# Reading changes one at a time: a minibinder on the helical face of a STAS/SEC14 domain

The target is a STAS/SEC14 domain-containing protein from Archangiaceae, and the binder is a 93-residue minibinder. The chemical problem is a mixed surface. The site is built from target helices and offers greasy and aromatic side chains, but charged and small polar residues sit among them. A binder has to cover the greasy parts without stranding the polar ones.

Everything below, structures and outcomes alike, comes from a computational model; the effects are plausible predictions that no experiment has checked. Whether any of these designs really binds is unknown.

Target sequence: MSQPHEWSFGTHRAWFEPPDVLWMEIHGETSLEDAITILEVYREVGSQQRFFLVTDLTDATTVDLKARDHVSWNFHADWFHSATYIGAGLMQRAVATSMSFFHSLTGQQTRPQHFVPTENDARALIAEERSLLDKYSGSARATARPLHPDG

Starting binder sequence: MKILKKIAKKAKKIAAKFIKKEKDEEDKKLAKLTLLILVEQFIRAIARDSKDEEDDEYLEELIDEANDLMNSSDVDDDDIADFMEKVLKFFDR

Predicted starting complex, target first:
């Protein structure tokens, strides 16, 4: 399926941009109900393919404590290549960073996180990351042969 | 064993590394907020599994203190250190 998927919930919006980017646009407060829906979107997309997550926090305000807890326990690194945040303020950067530490300390895998000021910065970063992933998984060393000692 | 004790020690090591590394004032604020949120999250995780009502009340007190520190404009390194000592003493009982 190559068409974009879009979701609207609360004051927020998400959409899938083929081939592998999920956009989240956060407006105002993130409630527990919102966080549950966000994770369902992550699971729906991530069950089909790993994706680059971009979360636009330019118009975001607060995150309910129960929402933070829910994300912390139900976030799965296997869904993502990386997570990029646009326009995050100090508290939002602290929340995101704390979740990453929490996952690391509880033995869960983590993925790279990035904080950028604009959508153009996010796109440039994803293009670079996608190129590196293609280099190592698809065509990397296609012409190279392993060096084997001759017995 | 002491999974609670192990978690508390790891959180302390992250705090020390974070604070020691940062020289810029904004980065110091970020590090302090990050530590407080992380510690609060572990306290809440432990409270979910607690069977002792007195421990639950004290853990809620620690959560309230962490939130107060996060919302304060004048939190310094001593305030953070005092809070972390309180958390570690609880886990050593």
């Amino acid at each position: 399926m190559s068409q974009p998927h879009e979701w609207s919930f609360g004051t927020h919006r998400a959409w899938f941009e083929p081939p592998d980017v999920l956009w989240m646009e956060i407006h105002g407060e993130t409630s527990l109900e919102d966080a549950i829906t966000i994770l369902e979107v992550y699971r729906e997309v991530g069950s089909q393919q790993r994706f680059f997550l971009v979360t636009d926090l330019t118009d975001a305000t607060t995150v309910d404590l129960k929402a933070r807890d829910h994300v912390s326990w139900n976030f799965h690194a296997d869904w993502f290549h990386s997570a990029t945040y646009i326009g995050a303020g100090l508290m939002q950067r602290a929340v995101a960073t704390s979740m990453s530490f929490f996952h690391s300390l509880t033995g869960q895998q983590t993925r790279p996180q990035h904080f950028v000021p604009t959508e153009n910065d996010a796109r440039a970063l994803i293009a670079e990351e996608r190129s590196l992933l293609d280099k190592y998984s698809g065509s990397a060393r296609a012409t190279a042969r392993p060096l084997h000692p001759d017995g | 064993m002491k999974i609670l004790k192990k978690i508390a020690k790891k959180a302390k090591k992250i705090a020390a590394k974070f604070i020691k590394k940062e020289k810029d004032e904004e980065d110091k604020k970020l590090a302090k907020l990050t530590l407080l949120i992380l510690v609060e999250q572990f306290i809440r995780a432990i409270a979910r599994d607690s069977k002792d009502e007195e421990d639950d009340e004290y853990l809620e007190e620690l959560i309230d203190e962490a939130n107060d520190l996060m919302n304060s404009s004048d939190v310094d390194d001593d305030d953070i250190a005092d809070f972390m000592e309180k958390v570690l003493k609880f886990f050593d009982r």

On the target, the site includes Leu90, Met91, Ala94, Val95, Phe101, Phe102 and Leu105, with Trp73 at one side. Arg68, Asp69, Arg93, Ser72 and Ser98 supply the polarity.

The starting binder uses two helices. From helix 1, Lys10 and Ile14 reach Leu105. Helix 2 does most of the work: Leu30, Leu33, Ile37, Leu38 and Phe42 cover greasy surface, Thr34 sits over Thr97, Ser98 and Phe101, Gln41 hydrogen-bonds to Ser72, and Glu40 and Arg44 form salt bridges with Arg68 and Asp69. Each design below is compared with the running best at that point.

## F18Q/T34S

This design changes Phe18 on helix 1 to Gln and Thr34 on helix 2 to Ser. Predicted binding is stronger, so it becomes the running best.

Residue 18 has no lasting contact with the target before or after. At 34, Thr touches target Thr97, Ser98 and Phe101, and its backbone hydrogen-bonds to Ser98. Ser keeps those three neighbors, but its side chain now hydrogen-bonds to the backbone of Ala94. That new bond may help, since Ser is small and polar, but the two changes come together and neither can be credited alone.

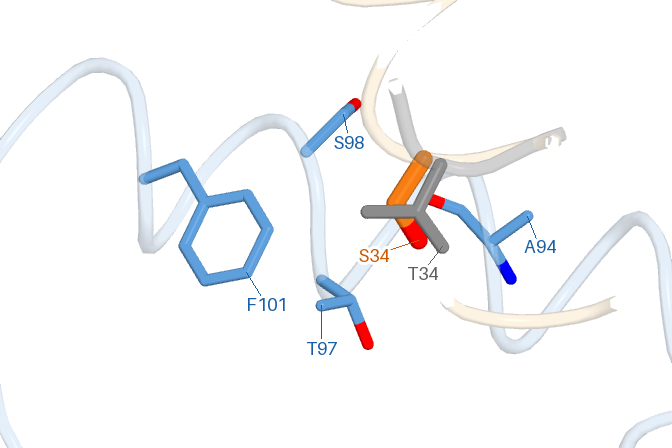
Close-up of T34S with target residues Ala94, Thr97, Ser98 and Phe101; the old side chain is gray, the new one orange and the target blue. These views use one predicted model apiece and draw its polar contacts as dashes; only those that persist from model to model count as bonds in the text.

## I37V

Here Ile37, in the middle of helix 2's contact face, becomes Val. The design is inferior by the score, and the running best stays.

Ile37 lies against target Arg68, Ala94, Val95 and Ser98. Val keeps all of these except Ala94, and neighboring Ser34 loses its contact with Ser98. Val is one carbon shorter, so the likely cost is a less complete fill of a greasy spot.

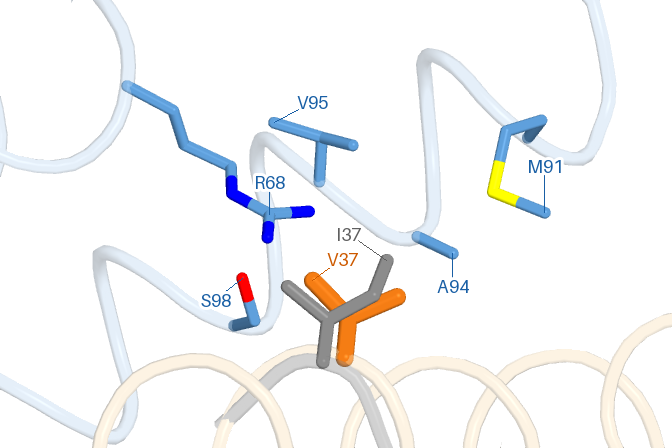
Close-up of I37V with target residues Arg68, Met91, Ala94, Val95 and Ser98.

## E26A

Glu26, near the start of helix 2, becomes Ala. Predicted binding is weaker, and the running best is kept.

Glu26 makes only faint contact with target Leu90 and Arg93, and Ala makes none that lasts. Losing a negative charge close to Arg93 is a reasonable guess at the cause, though such slight contacts leave room for doubt.

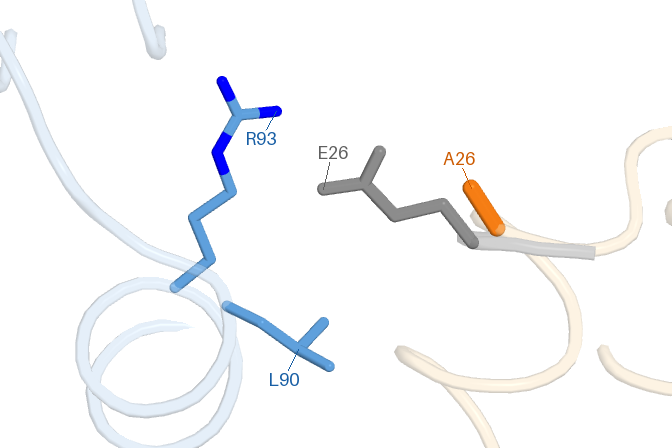
Close-up of E26A with target residues Leu90 and Arg93.

## L30M/Q41N

Two helix 2 residues change: Leu30 to Met and Gln41 to Asn. This design is inferior to the running best, which carries forward.

Met30 holds on to Leu90, Arg93 and Ala94 of the target and adds Thr97. Asn41 still hydrogen-bonds to Ser72, as Gln41 does. On paper nothing is lost, so the contacts do not explain the result, and the pair cannot be separated.

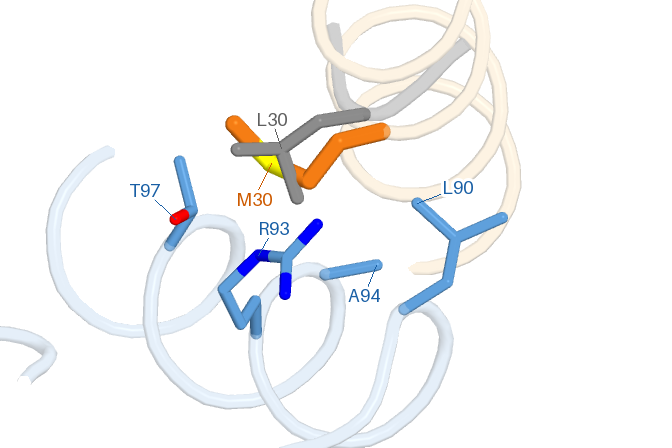
Close-up of L30M with target residues Leu90, Arg93, Ala94 and Thr97.

## L33W/E40W

Leu33 and Glu40, both on helix 2, each become Trp. Predicted binding is much weaker, and the running best is unchanged.

Before the changes, Leu33 nestles against target Leu90, Met91 and Ala94, while Glu40 forms a salt bridge with Arg68. Afterward the model cannot place the binder reliably, so there are no new contacts to interpret. Two bulky rings may be too much for this surface, and the second also removes a charge that suits Arg68, but the design does not say which change matters more.

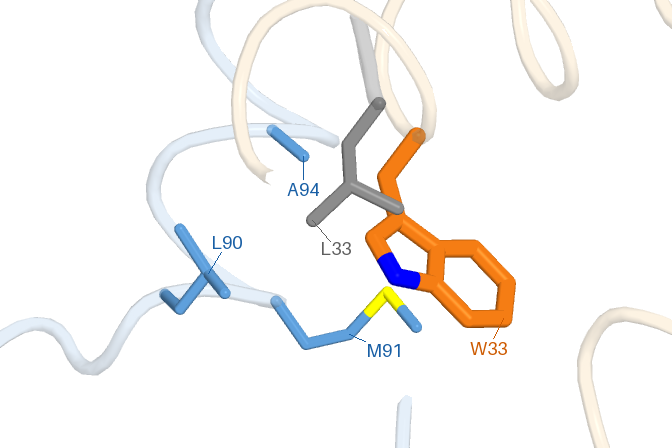
Close-up of L33W with target residues Leu90, Met91 and Ala94.

## I7K

Ile7 on helix 1 becomes Lys. The score drops a long way, and the running best stands.

Ile7 rests on the side chain of target Leu105. Lys7 instead hydrogen-bonds to the Leu105 backbone and touches Thr106. Elsewhere, Ala45 and Arg48 of the binder gain contact with Trp73, but Leu33 loses Ala94, and Ser34 gives up its side-chain bond to the Ala94 backbone. The likely lesson is that a charged chain is a poor replacement for a greasy one beside Leu105, even when it finds a hydrogen bond.

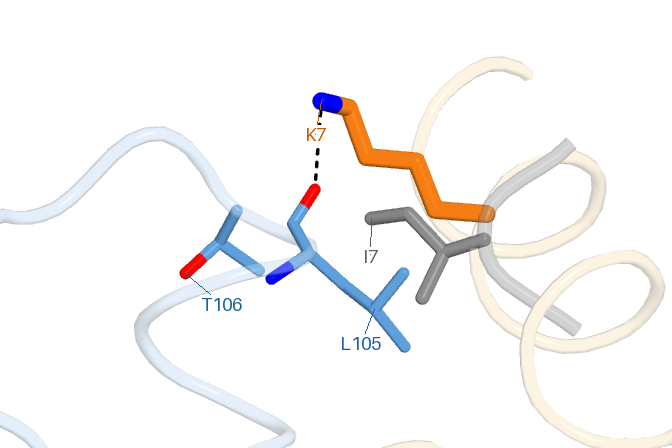
Close-up of I7K with target residues Leu105 and Thr106.

## I3Y/I14L

Two helix 1 residues change: Ile3 to Tyr and Ile14 to Leu. Predicted binding is stronger, and this design is the new running best.

Residue 3 has no lasting target contact in either form. Residue 14 touches target Phe101 and Leu105 both before and after. Lys10 loses its contact with Leu105, while Arg44 no longer sits close to the like-charged Arg68. Relief of that repulsion could contribute, but the contacts do not tell the two changes apart.

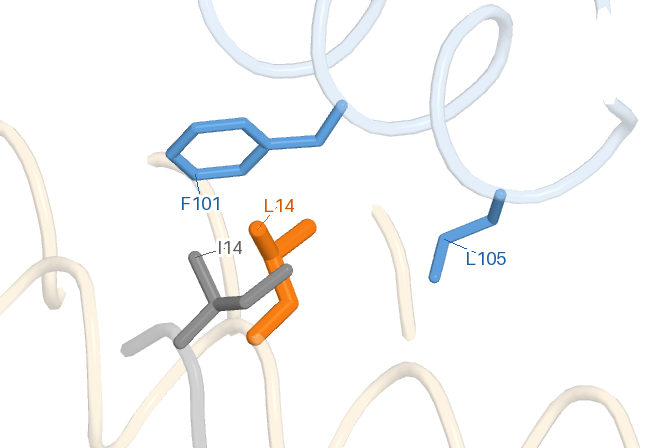
Close-up of I14L with target residues Phe101 and Leu105.

## I37T

Position 37 changes again, this time from Ile to Thr. The design is far inferior by the score, so the running best remains.

Ile37 now covers target Ala94, Val95 and Ser98. Thr keeps Val95 and Ser98 but loses Ala94, and Ser34 again loses Ser98. Those losses resemble the ones seen with Val, yet the predicted penalty is larger. Thr is about the size of Val but carries a hydroxyl, so polarity in a greasy spot probably adds to the cost of lost bulk.

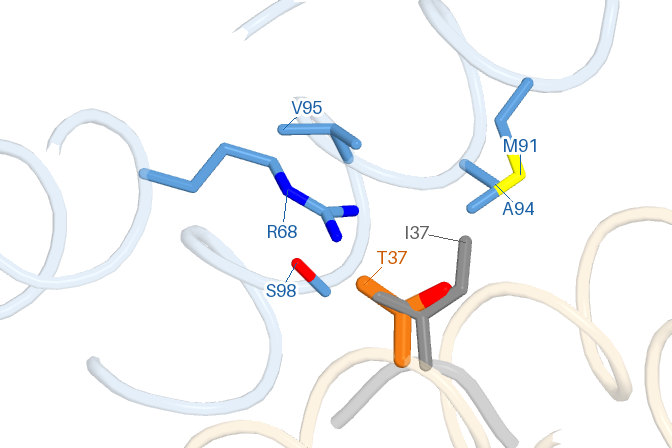
Close-up of I37T with target residues Arg68, Met91, Ala94, Val95 and Ser98.

## L35T

Leu35 on helix 2 becomes Thr. Predicted binding is essentially level with the running best, which is retained.

Both side chains only graze target Phe101. Gln41 gains contact with Asp69, while Arg44 moves back near Arg68, an unfavorable pairing of like charges. With so little contact at 35, a neutral result is unsurprising.

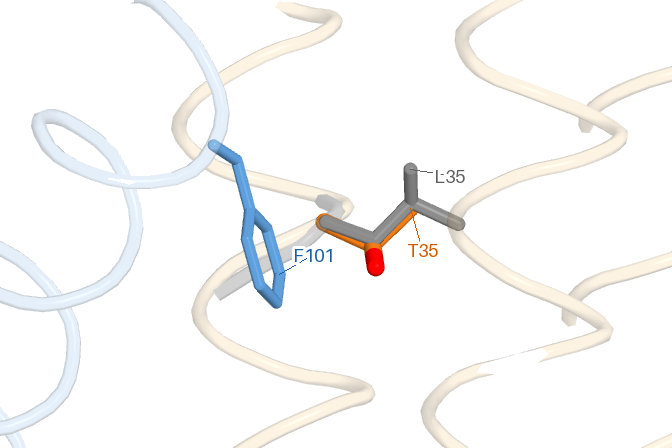
Close-up of L35T with target residue Phe101.

## A11V/Q41R

Ala11 on helix 1 becomes Val, and Gln41 on helix 2 becomes Arg. Predicted binding is weaker, and the running best does not move.

Val11 makes firmer contact with target Leu105 than Ala11 does. Arg41 trades Gln41's hydrogen bond to Asp69 for a salt bridge. Meanwhile Phe42 loses Phe102 and Arg44 loses Leu65. The local gains look good, so the lost neighboring contacts are the better clue, though they cannot be assigned to either change.

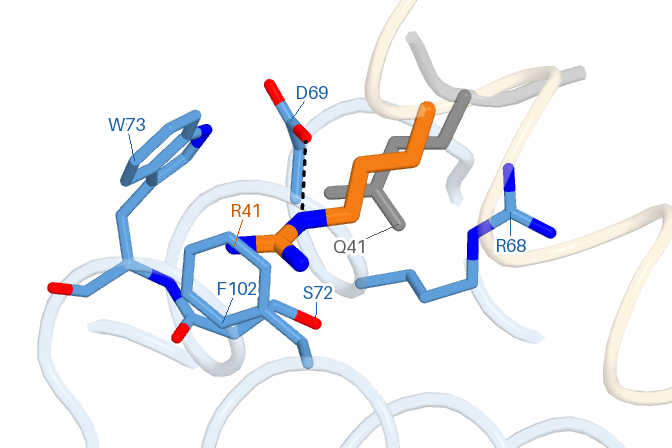
Close-up of Q41R with target residues Arg68, Asp69, Ser72, Trp73 and Phe102.

## S34D/F42Q

On helix 2, Ser34 becomes Asp and Phe42 becomes Gln. This design is far inferior by the score, and the running best holds.

Ser34 hydrogen-bonds to the Ala94 backbone and touches Ala94, Thr97, Ser98 and Phe101; Phe42 lies on Phe102. With both changed, the model no longer settles on a dependable placement. Putting a charge at one contact and a polar group at another, both next to aromatic residues, plausibly hurts, but the blame cannot be divided.

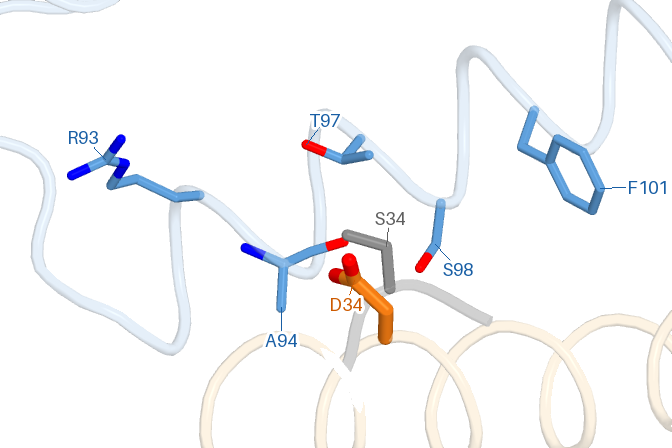
Close-up of S34D with target residues Arg93, Ala94, Thr97, Ser98 and Phe101.

## Q41V

Gln41 becomes Val, with nothing else altered. Predicted binding is stronger, and this becomes the running best.

Gln41 hydrogen-bonds to target Asp69. Val41 gives that up and lies against Ser72 and Trp73. Around it, Glu40 regains its salt bridge with Arg68 and Arg44 forms one with Asp69, although Arg44 also comes near Arg68. A greasy side chain suits the aromatic Trp73, and Asp69 still has a charged partner in Arg44, which may be why the lost hydrogen bond is affordable.

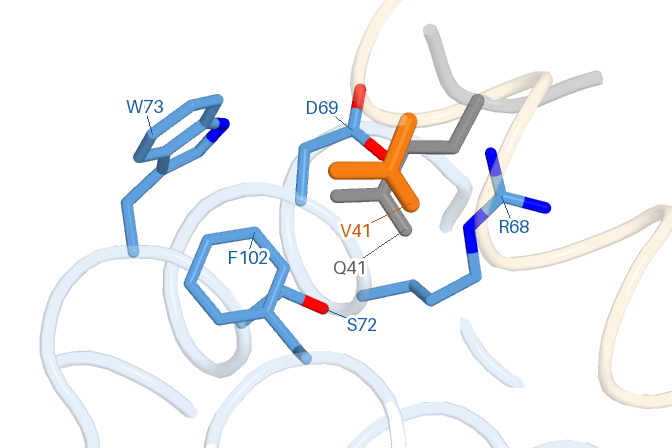
Close-up of Q41V with target residues Arg68, Asp69, Ser72, Trp73 and Phe102.

## F42L

Phe42, next along helix 2, becomes Leu. The design is superior by the score and takes over as the running best.

Phe42 touches target Trp73 and Phe102; Leu42 keeps only Trp73. In exchange, Leu4 on helix 1 reaches Trp73 and Leu35 makes firmer contact with Phe101, while Arg44 loses Leu65. A smaller greasy residue may leave room for these neighbors, an inference from size alone.

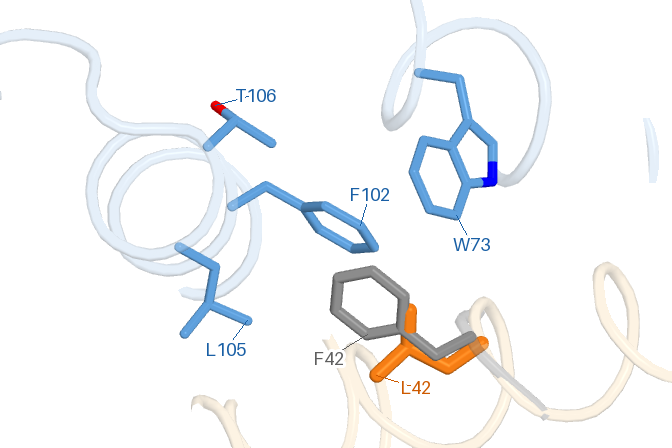
Close-up of F42L with target residues Trp73, Phe102, Leu105 and Thr106.

## I7L/L35T

Ile7 on helix 1 becomes Leu, and Leu35 on helix 2 becomes Thr. Predicted binding is stronger, making this the running best.

Ile7 touches target Leu105; Leu7 touches both Leu105 and Trp73. Thr35 only grazes Phe101, where Leu35 had a firmer hold. Leu14 gains Ser104, and Ile37 loses Arg68. L35T alone was neutral in an earlier background, which hints that I7L matters more here, but I7L is never tested by itself.

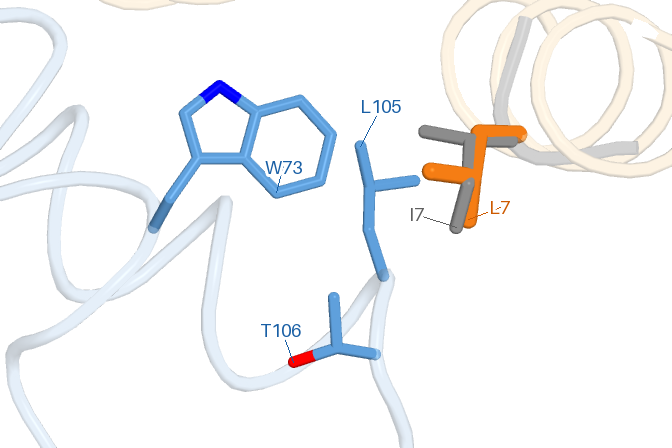
Close-up of I7L with target residues Trp73, Leu105 and Thr106.

## S34N

Ser34 becomes Asn. Predicted binding is much weaker, and the running best is left as it was.

Asn34 still touches target Ala94, Thr97 and Ser98, but it loses Phe101 and the side-chain hydrogen bond to the Ala94 backbone. Lys10 gains contacts with Leu105 and hydrogen bonds to the backbones of Ser104 and Leu105, which evidently do not compensate in the model. Asn is polar like Ser but larger, so size is the likelier problem.

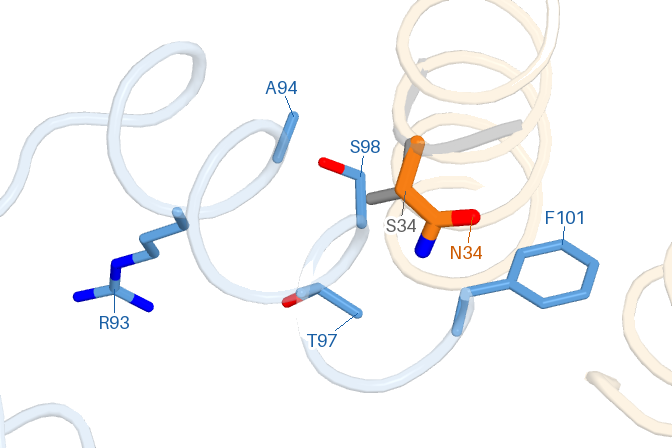
Close-up of S34N with target residues Arg93, Ala94, Thr97, Ser98 and Phe101.

## The overall best

The best design is the one from I7L/L35T. It carries I3Y, I7L, I14L, F18Q, T34S, L35T, Q41V and F42L, and its predicted binding is far stronger than that of the start.

Final binder sequence: MKYLKKLAKKAKKLAAKQIKKEKDEEDKKLAKLSTLILVEVLIRAIARDSKDEEDDEYLEELIDEANDLMNSSDVDDDDIADFMEKVLKFFDR

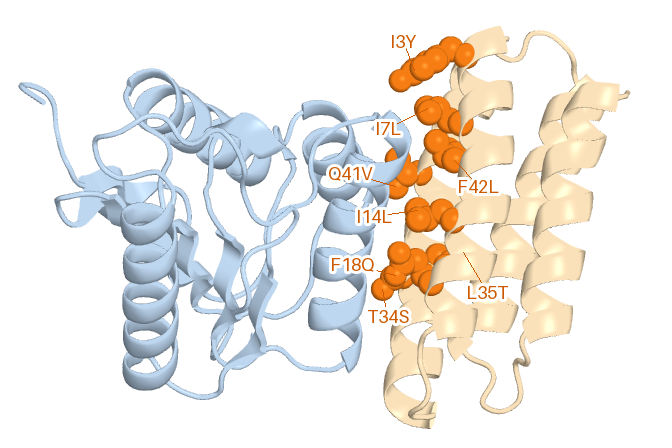
The whole final complex, with the target in pale blue, the binder in pale orange and the side chains that differ from the start as orange spheres.

## What this target wants from a binder

The predictions favor a greasy helix 2 face with one small polar residue in it. Position 37 wants the full bulk of Ile: Val is worse and Thr much worse. Position 34 favors Ser, whose side chain bonds to the Ala94 backbone. Asn there is much worse, and Asp fails in company with F42Q. Leu33 covers Leu90 and Ala94, and the one design with Trp there, paired with E40W, does very badly.

Around Trp73, the model prefers medium-sized greasy side chains. Val at 41 beats Gln, while Asn and Arg appear only in weaker paired designs. Leu at 42 beats Phe. On helix 1, position 7 should stay greasy: Lys is much worse, and Leu appears in a stronger pair. Leu14 also belongs to a stronger pair, so its own share is uncertain.

Charge is best kept for where it has a partner. Arg44 pairs with Asp69, and Glu26 near Arg93 seems worth keeping. The things to avoid are charge against Leu105, extra size at 34, and lost bulk or added polarity at 37. Position 35 is more forgiving, since Thr alone changes nothing noticeable there.